# Nanobody designs against a bacterial GIY-YIG nuclease family protein

Target, a bacterial GIY-YIG nuclease family protein: MRTCYVYILSSQTRTLYVGVTSDLSRRMAEHRAKIGSRFAAKYNVTRLVHVESFDSISEAIIREKQIKGWRRSKKLALIRMHNPRWRDLADEP

Starting nanobody (both chains are numbered sequentially): QVQLVESGGGLVQAGGSLRLSCAASGSINSIYGMGWYRQAPGKERELVAAISGSDGSTYYADSVKGRFTISRDNAKNTVYLQMNSLKPEDTAVYYCAAARRFSPEEYWGQGTQVTVSS

Folding the sequences together gives this model.
Amino acid sequence: MRTCYVYILSSQTRTLYVGVTSDLSRRMAEHRAKIGSRFAAKYNVTRLVHVESFDSISEAIIREKQIKGWRRSKKLALIRMHNPRWRDLADEP
Amino acid sequence: QVQLVESGGGLVQAGGSLRLSCAASGSINSIYGMGWYRQAPGKERELVAAISGSDGSTYYADSVKGRFTISRDNAKNTVYLQMNSLKPEDTAVYYCAAARRFSPEEYWGQGTQVTVSS
């Protein structure tokens, strides 16, 4: 059983992409190489601004779908609550 | 496992000030962000202000910028919202909220009523 992640990527203009993965490091490398998501590649959505971890892929998928269904303002509030400077969390421990 | 208790709400005339407090207790070492939401009757809950636990950086909604100030007293595990130049539009139930790093869990207080009369 592997840890699964729900994450939010952001472009410089704060276009958001919500995803799920069992290998966050590989997935971030794919996004920066513009593979694995046509939307993220098209809008240069590569900054990791939010991460949640789960012990179950089923729970992660449910959460991903929940967040995807939120209005933009609610997605922004989730990020602003802990990352108001929009720091790239991939550059942190 | 995290308890948040708000205080400081009340009735105030327009132009007045209030200071809200939110005391956190329990498993608070992993709290990564704290902030204040508000919800007026018939409206959606909105984030008003937040302060990051990692670097102390802050967020303010445009509607409150320059009037509200969020601060944190680490010794007391308490977050404050100083609300100045209050307007009737600020009338709402104010909720303290906290987020834990890498977790979907959200912690909420029970809310405190702020009423600004014209």
């Amino acid at each position: 059983m592997r840890t699964c992640y729900v994450y939010i990527l952001s472009s410089q203009t704060r276009t958001l992409y919500v995803g799920v993965t069992s290998d966050l490091s590989r997935r971030m490398a794919e996004h920066r190489a513009k593979i694995g998501s046509r939307f993220a590649a098209k809008y240069n959505v590569t900054r990791l601004v939010h991460v949640e971890s789960f012990d179950s892929i089923s729970e992660a998928i449910i959460r991903e779908k929940q967040i995807k269904g939120w209005r933009r303002s609610k997605k922004l509030a989730l990020i602003r609550m802990h990352n108001p400077r929009w720091r790239d969390l991939a550059d942190e421990p | 496992q995290v308890q948040l208790v708000e205080s400081g709400g009340g009735l105030v005339q327009a132009g007045g000030s209030l200071r809200l407090s939110c005391a956190a207790s329990g498993s608070i070492n992993s709290i990564y962000g704290m902030g204040w939401y508000r919800q007026a009757p018939g409206k959606e809950r909105e984030l008003v202000a937040a302060i990051s636990g990692s670097d102390g950086s802050t967020y303010y909604a445009d509607s409150v910028k320059g009037r509200f100030t969020i601060s944190r007293d680490n010794a007391k595990n308490t977050v404050y919202l100083q609300m100045n130049s209050l307007k009737p539009e600020d009338t709402a139930v104010y909720y303290c909220a906290a987020a834990r790093r890498f977790s979907p869990e959200e912690y909420w207080g029970q809310g405190t009523q702020v009423t600004v009369s014209s």

All structures and outcomes here are computed, and none has been measured experimentally.

## 1. Ala50Pro

Ala50, in the nanobody's CDR2, rests against target Met81. With proline here, predicted affinity decreases sharply, and no reliable binding mode emerges. Proline lacks a backbone NH and may distort the strand that supports this contact.

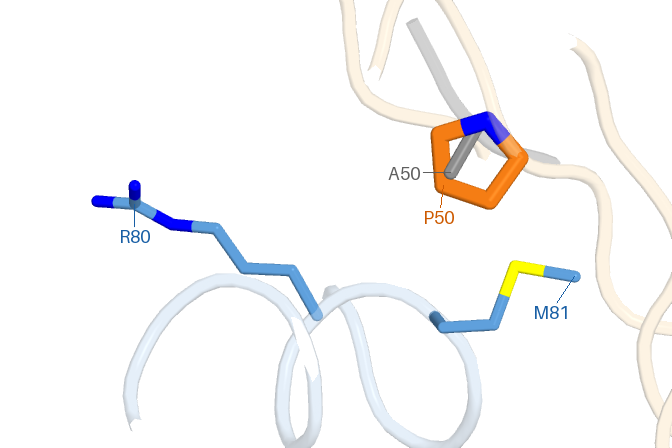
Ala50Pro beside target Arg80 and Met81, with the old side chain gray, the new one orange and target residues blue. Dashes in these pictures mark polar contacts in a single prediction; a bond that most other predictions lack is treated as absent in the text.

## 2. Gly33Tyr + Ala50Ile + Ser103Leu

Alongside Ala50 on target Met81, Gly33 in CDR1 grazes target Met81 and His82, while Ser103 in CDR3 brushes target Val51 and Glu52. This design is expected to be a much weaker binder, and its placement is uncertain. All three side chains grow, so crowding is plausible.

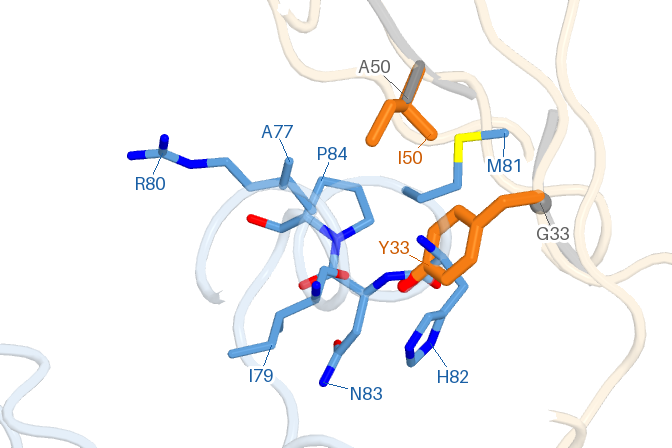
Gly33Tyr and Ala50Ile overlaid on the parent complex near target Arg80, Met81 and His82.

## 3. Gly33Arg + Ala99Ile + Ser103Ala

Ala99 in CDR3, like Gly33, makes only glancing contact with target Met81, and Ser103 lies beside target Val51 and Glu52. Computed binding goes down steeply, leaving no trustworthy complex. Arginine may not fit where glycine sat, although the other substitutions could contribute.

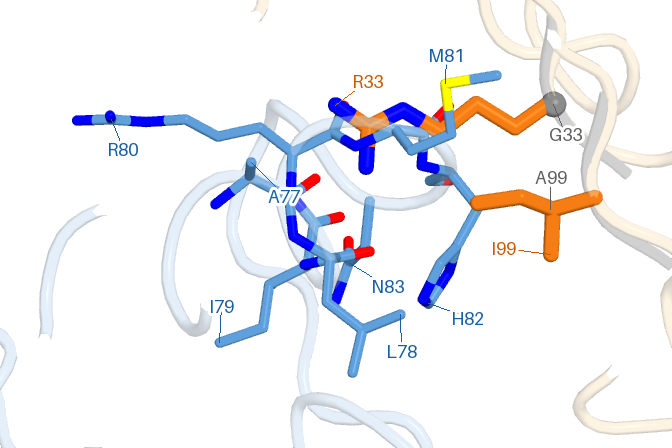
Gly33Arg and Ala99Ile overlaid on the parent complex near target Leu78, Met81 and His82.

## 4. Ser57Asn + Tyr59Gln + Ala97Leu

In CDR2, Ser57 lies against target Arg85, and Tyr59 both contacts and hydrogen-bonds to target Arg80. Ala97 in CDR3 just reaches target Met81. The combination is expected to reduce affinity greatly, and docking becomes uncertain. Glutamine can hydrogen-bond but lacks the ring's flat surface, which is one possible cause.

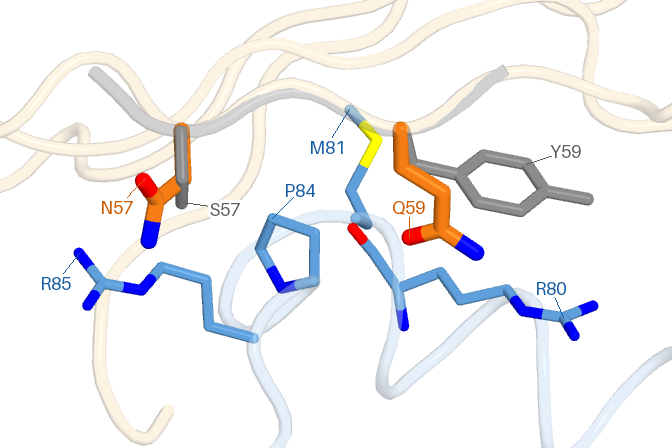
Tyr59Gln and Ser57Asn overlaid on the parent complex near target Arg80 and Arg85.

## 5. Ala50Ile

This time the alanine against target Met81 is replaced by isoleucine alone. Predicted affinity decreases drastically, with no dependable pose. Together with the proline result, this suggests room for little more than a methyl group. This substitution could by itself account for design 2.

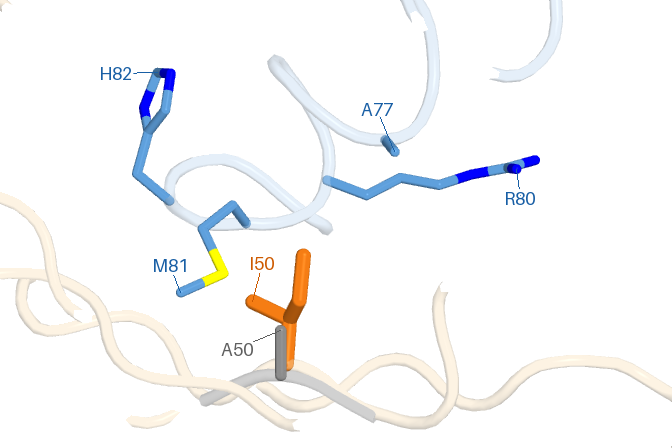
Ala50Ile overlaid on the parent complex near target Ala77, Arg80, Met81 and His82.

## 6. Tyr59Ser

Tyr59 offers target Arg80 a ring and a hydrogen bond. The serine design is expected to be a far weaker binder, and the model cannot place it with confidence. Serine keeps a hydroxyl but is probably too short to reach the arginine or cover its side chain.

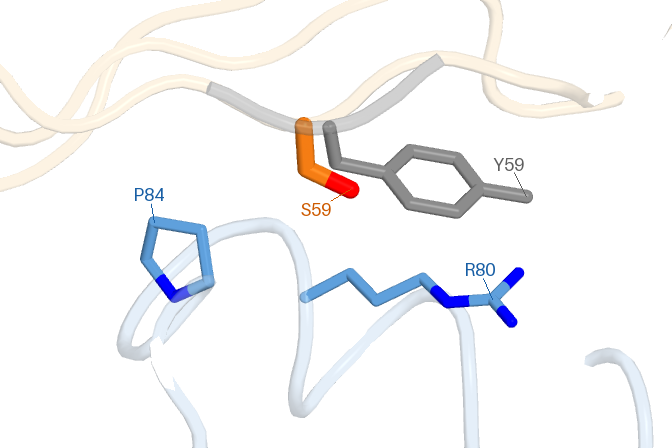
Tyr59Ser beside target Arg80 and Pro84.

## 7. Gly33Gln + Tyr59Arg + Arg101Ile

Gly33 borders target Met81 and His82, Tyr59 holds target Arg80, and Arg101 in CDR3 hydrogen-bonds to the backbone of target Pro93. Computed binding goes down heavily, without a credible pose. Crowding at 33, charge repulsion at 59 and a lost hydrogen bond at 101 are all candidates.

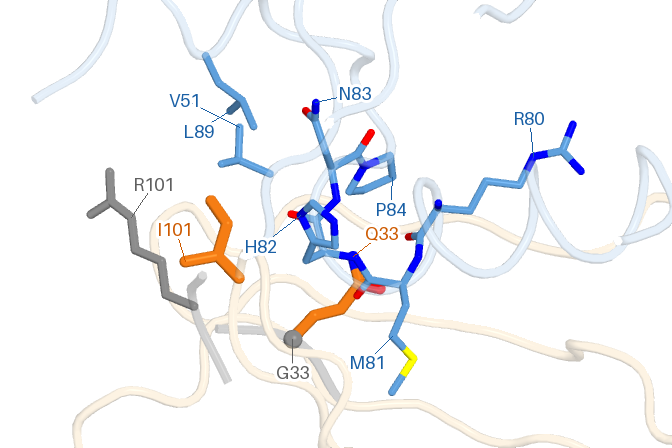
Arg101Ile and Gly33Gln overlaid on the parent complex near target Val51, Met81 and His82.

## 8. Ser52Gln

The nanobody's Ser52, in CDR2, hydrogen-bonds to the backbone of target His82 and touches target Pro84. Predicted affinity is essentially unchanged, so the parent sequence stays.

Glutamine keeps the Pro84 contact but loses the hydrogen bond. Ala99 replaces Tyr32 against target His82, and Arg101 gains a salt bridge to target Glu92, so gains and losses may cancel.

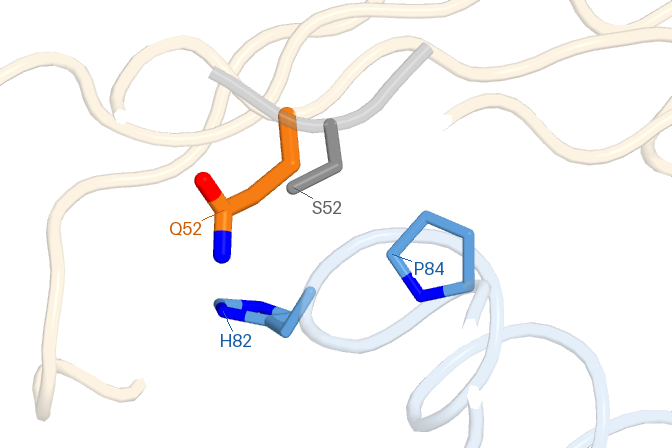
Ser52Gln beside target His82 and Pro84.

## 9. Gly33Ile + Ser57Ala + Ser103Trp

Gly33 and Ser103 skim the target near Met81 and Val51, respectively, while Ser57 meets target Arg85. These substitutions are expected to reduce affinity severely, and no convincing complex forms. Bulk at 33 is again suspect, but tryptophan at 103 is also a large addition.

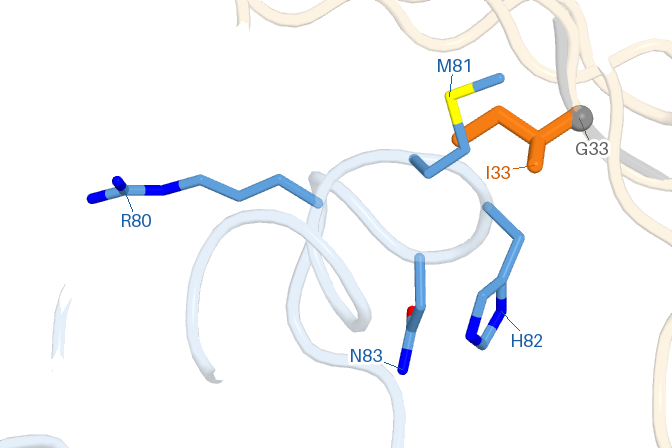
Gly33Ile overlaid on the parent complex near target Met81 and His82.

## 10. Ser54Gly + Ser57Ile + Phe102Ala

In CDR2, Ser54 grazes target Arg87 and Ser57 contacts target Arg85. Phe102 in CDR3 rests on target Val51 and pairs its backbone with target Ser53. Predicted affinity decreases greatly, and the pose is unresolved. Alanine removes the ring from this target strand, but the CDR2 changes could equally be responsible.

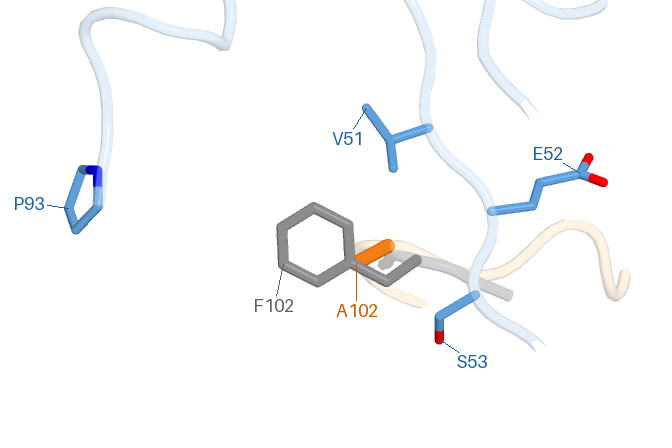
Phe102Ala overlaid on the parent complex near target Val51, Glu52 and Ser53.

## 11. Ala98Val + Ala99Leu + Phe102Thr

Both CDR3 alanines lie at the margin of target Met81, while Phe102 engages target Val51 and Ser53. Computed binding stays about level, and the parent sequence is kept.

Val98 remains peripheral and Thr102 has no persistent contact, but Leu99 reaches target Leu78, Met81 and His82. Ser52 shifts its packing from target Pro84 to His82. The new hydrophobic contact may offset the loss at 102.

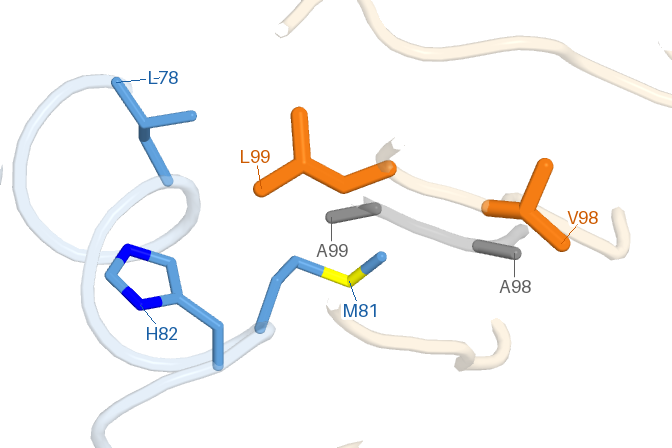
Ala99Leu and Ala98Val beside target Leu78, Met81 and His82.

## 12. Ser52Asp + Asp55Arg + Thr58Met

In CDR2, Ser52 bonds to the backbone of target His82, Asp55 forms salt bridges with target Arg85 and Arg87, and Thr58 brushes target Pro84. A much weaker binder is expected, with no settled orientation. Reversing the charge at 55 probably turns attraction into repulsion, though that substitution is not isolated.

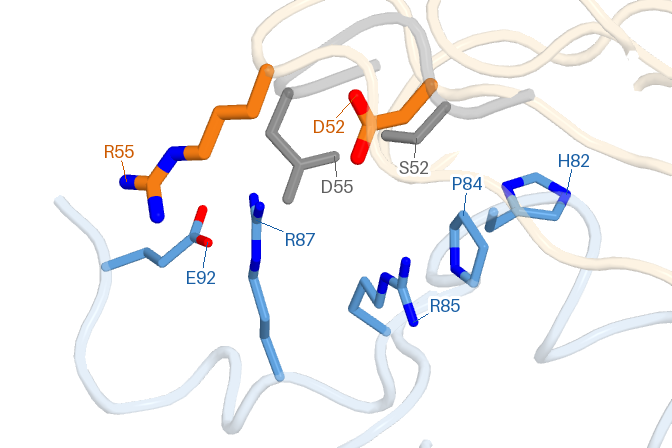
Asp55Arg and Ser52Asp beside target His82, Arg85 and Arg87.

## 13. Glu106Phe

Glu106 in CDR3 only grazes target Leu78. Phenylalanine is expected to enhance affinity, and this design becomes the parent sequence.

The ring settles against target Leu78 and Met81, and the backbone of Pro104 gains a hydrogen bond to target Arg63. An aromatic side chain likely suits this nonpolar helix face better than a carboxylate, which is costly to remove from water.

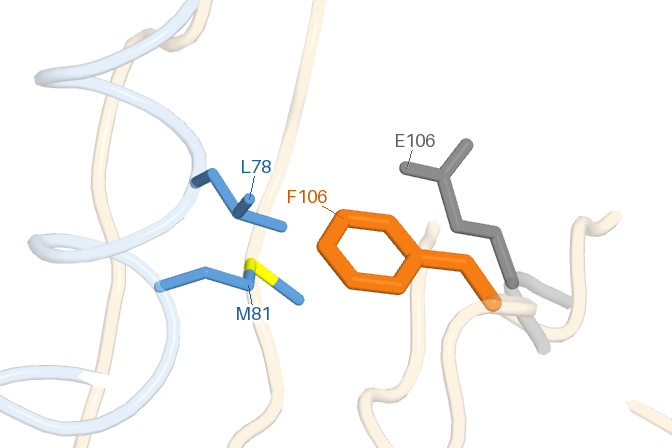
Glu106Phe beside target Leu78 and Met81.

## 14. Ser52Tyr + Tyr59Phe + Ala98Gly

Ser52 and Tyr59 hydrogen-bond to target His82 and Arg80, respectively, and Ala98 sits at the edge of target Met81. Against the new parent sequence, computed binding goes down sharply and the pose becomes unreliable. Bulk at 52, the missing hydroxyl at 59 or added flexibility at 98 could each matter.

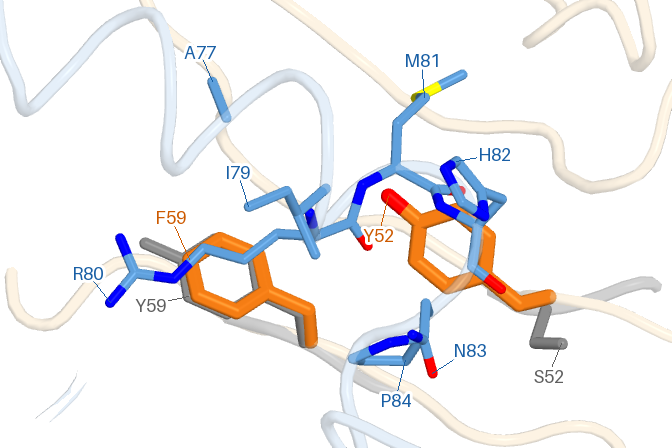
Ser52Tyr and Tyr59Phe overlaid on the parent complex near target Arg80, His82 and Pro84.

## 15. Tyr32Arg + Gly33Arg + Pro104Leu

Tyr32 in CDR1 now touches and hydrogen-bonds to target His82, with Gly33 alongside. Pro104 in CDR3 nestles against target Phe54 and Arg63, its backbone bonded to the latter. Predicted affinity decreases steeply, and no binding mode is well supported. Position 33 may again be crowded, and removing proline could loosen CDR3.

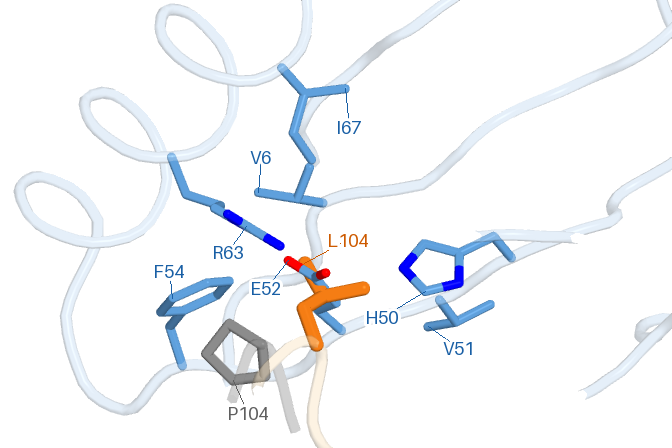
Pro104Leu overlaid on the parent complex near target Glu52, Phe54 and Arg63.

## 16. Tyr32Ser + Ala99Leu + Phe102Tyr

Tyr32 engages target His82, Ala99 now rests on target Met81, and Phe102 lies along target Val51 and Ser53. This design is expected to be a stronger binder and is carried forward as the parent sequence.

Ser32 largely lets go of target His82, while Leu99 spans target Leu78 and Met81. Tyr102 keeps the Val51 contact and backbone pairing with Ser53, though a further hydrogen bond to that residue disappears. Better hydrophobic coverage is a plausible explanation, but no single substitution can take the credit.

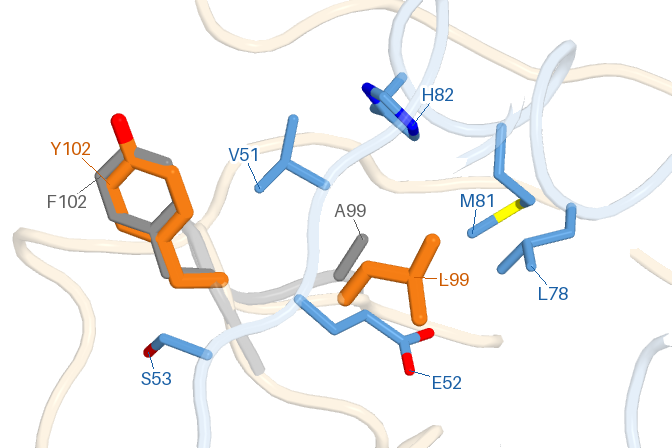
Phe102Tyr and Ala99Leu beside target Val51, Ser53, Leu78 and Met81.

## 17. Asp55Trp

Asp55 forms a salt bridge with target Arg87 in the parent sequence. Tryptophan is expected to reduce affinity substantially, so the aspartate stays.

The indole lies against Arg87 but cannot balance its charge. Ser52 also loses its bond to target His82, and Leu99 moves from target Leu78 and Met81 to His82, suggesting that the disturbance spreads across the interface.

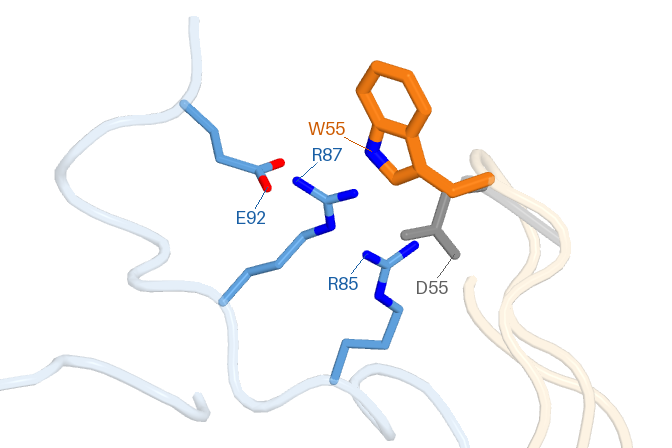
Asp55Trp beside target Arg85, Arg87 and Glu92.

## What the predictions favor

The best sequence is design 16, carrying Tyr32Ser + Ala99Leu + Phe102Tyr + Glu106Phe. It has a confidently modelled interface and is expected to be a much stronger binder than the starting nanobody.

Final nanobody: QVQLVESGGGLVQAGGSLRLSCAASGSINSISGMGWYRQAPGKERELVAAISGSDGSTYYADSVKGRFTISRDNAKNTVYLQMNSLKPEDTAVYYCAALRRYSPEFYWGQGTQVTVSS

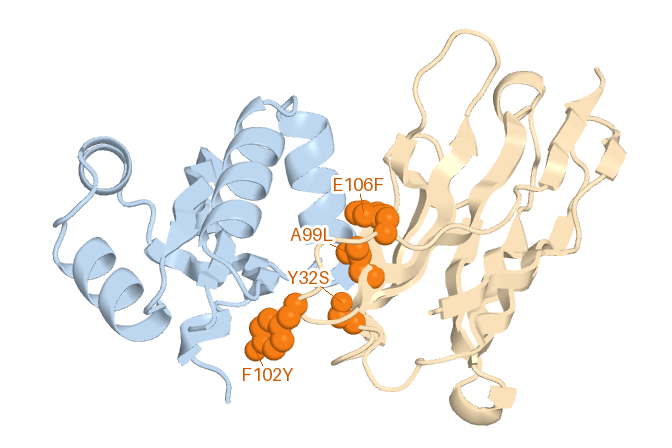
The final complex, with the target pale blue, the nanobody pale orange and side chains that differ from the start as orange spheres.

The predictions favor hydrophobic coverage of the target helix bearing Leu78 and Met81. The nanobody supplies Leu99 and Phe106, the latter being the only gain traced to a single substitution. Framework Tyr37 and Leu47 also meet target Met81, as does Ala50, which apparently needs to stay small.

Around this patch, the target's arginines are met by Tyr59 against Arg80, acidic Asp55 opposite Arg87, Ser57 against Arg85 and framework Glu44, never varied, opposite Arg71. Ser52 bonds to the backbone of target His82, although glutamine is tolerated. In CDR3, an aromatic residue at 102 covers target Val51 and pairs with the Ser53 backbone, while Pro104 fits against target Phe54 and Arg63.

The clearest things to avoid are proline or isoleucine at nanobody position 50, shortening Tyr59 to serine and trading the charge of Asp55 for bulk. Keeping Gly33 also looks prudent: every design replacing it has much lower predicted affinity, though each carries other substitutions too.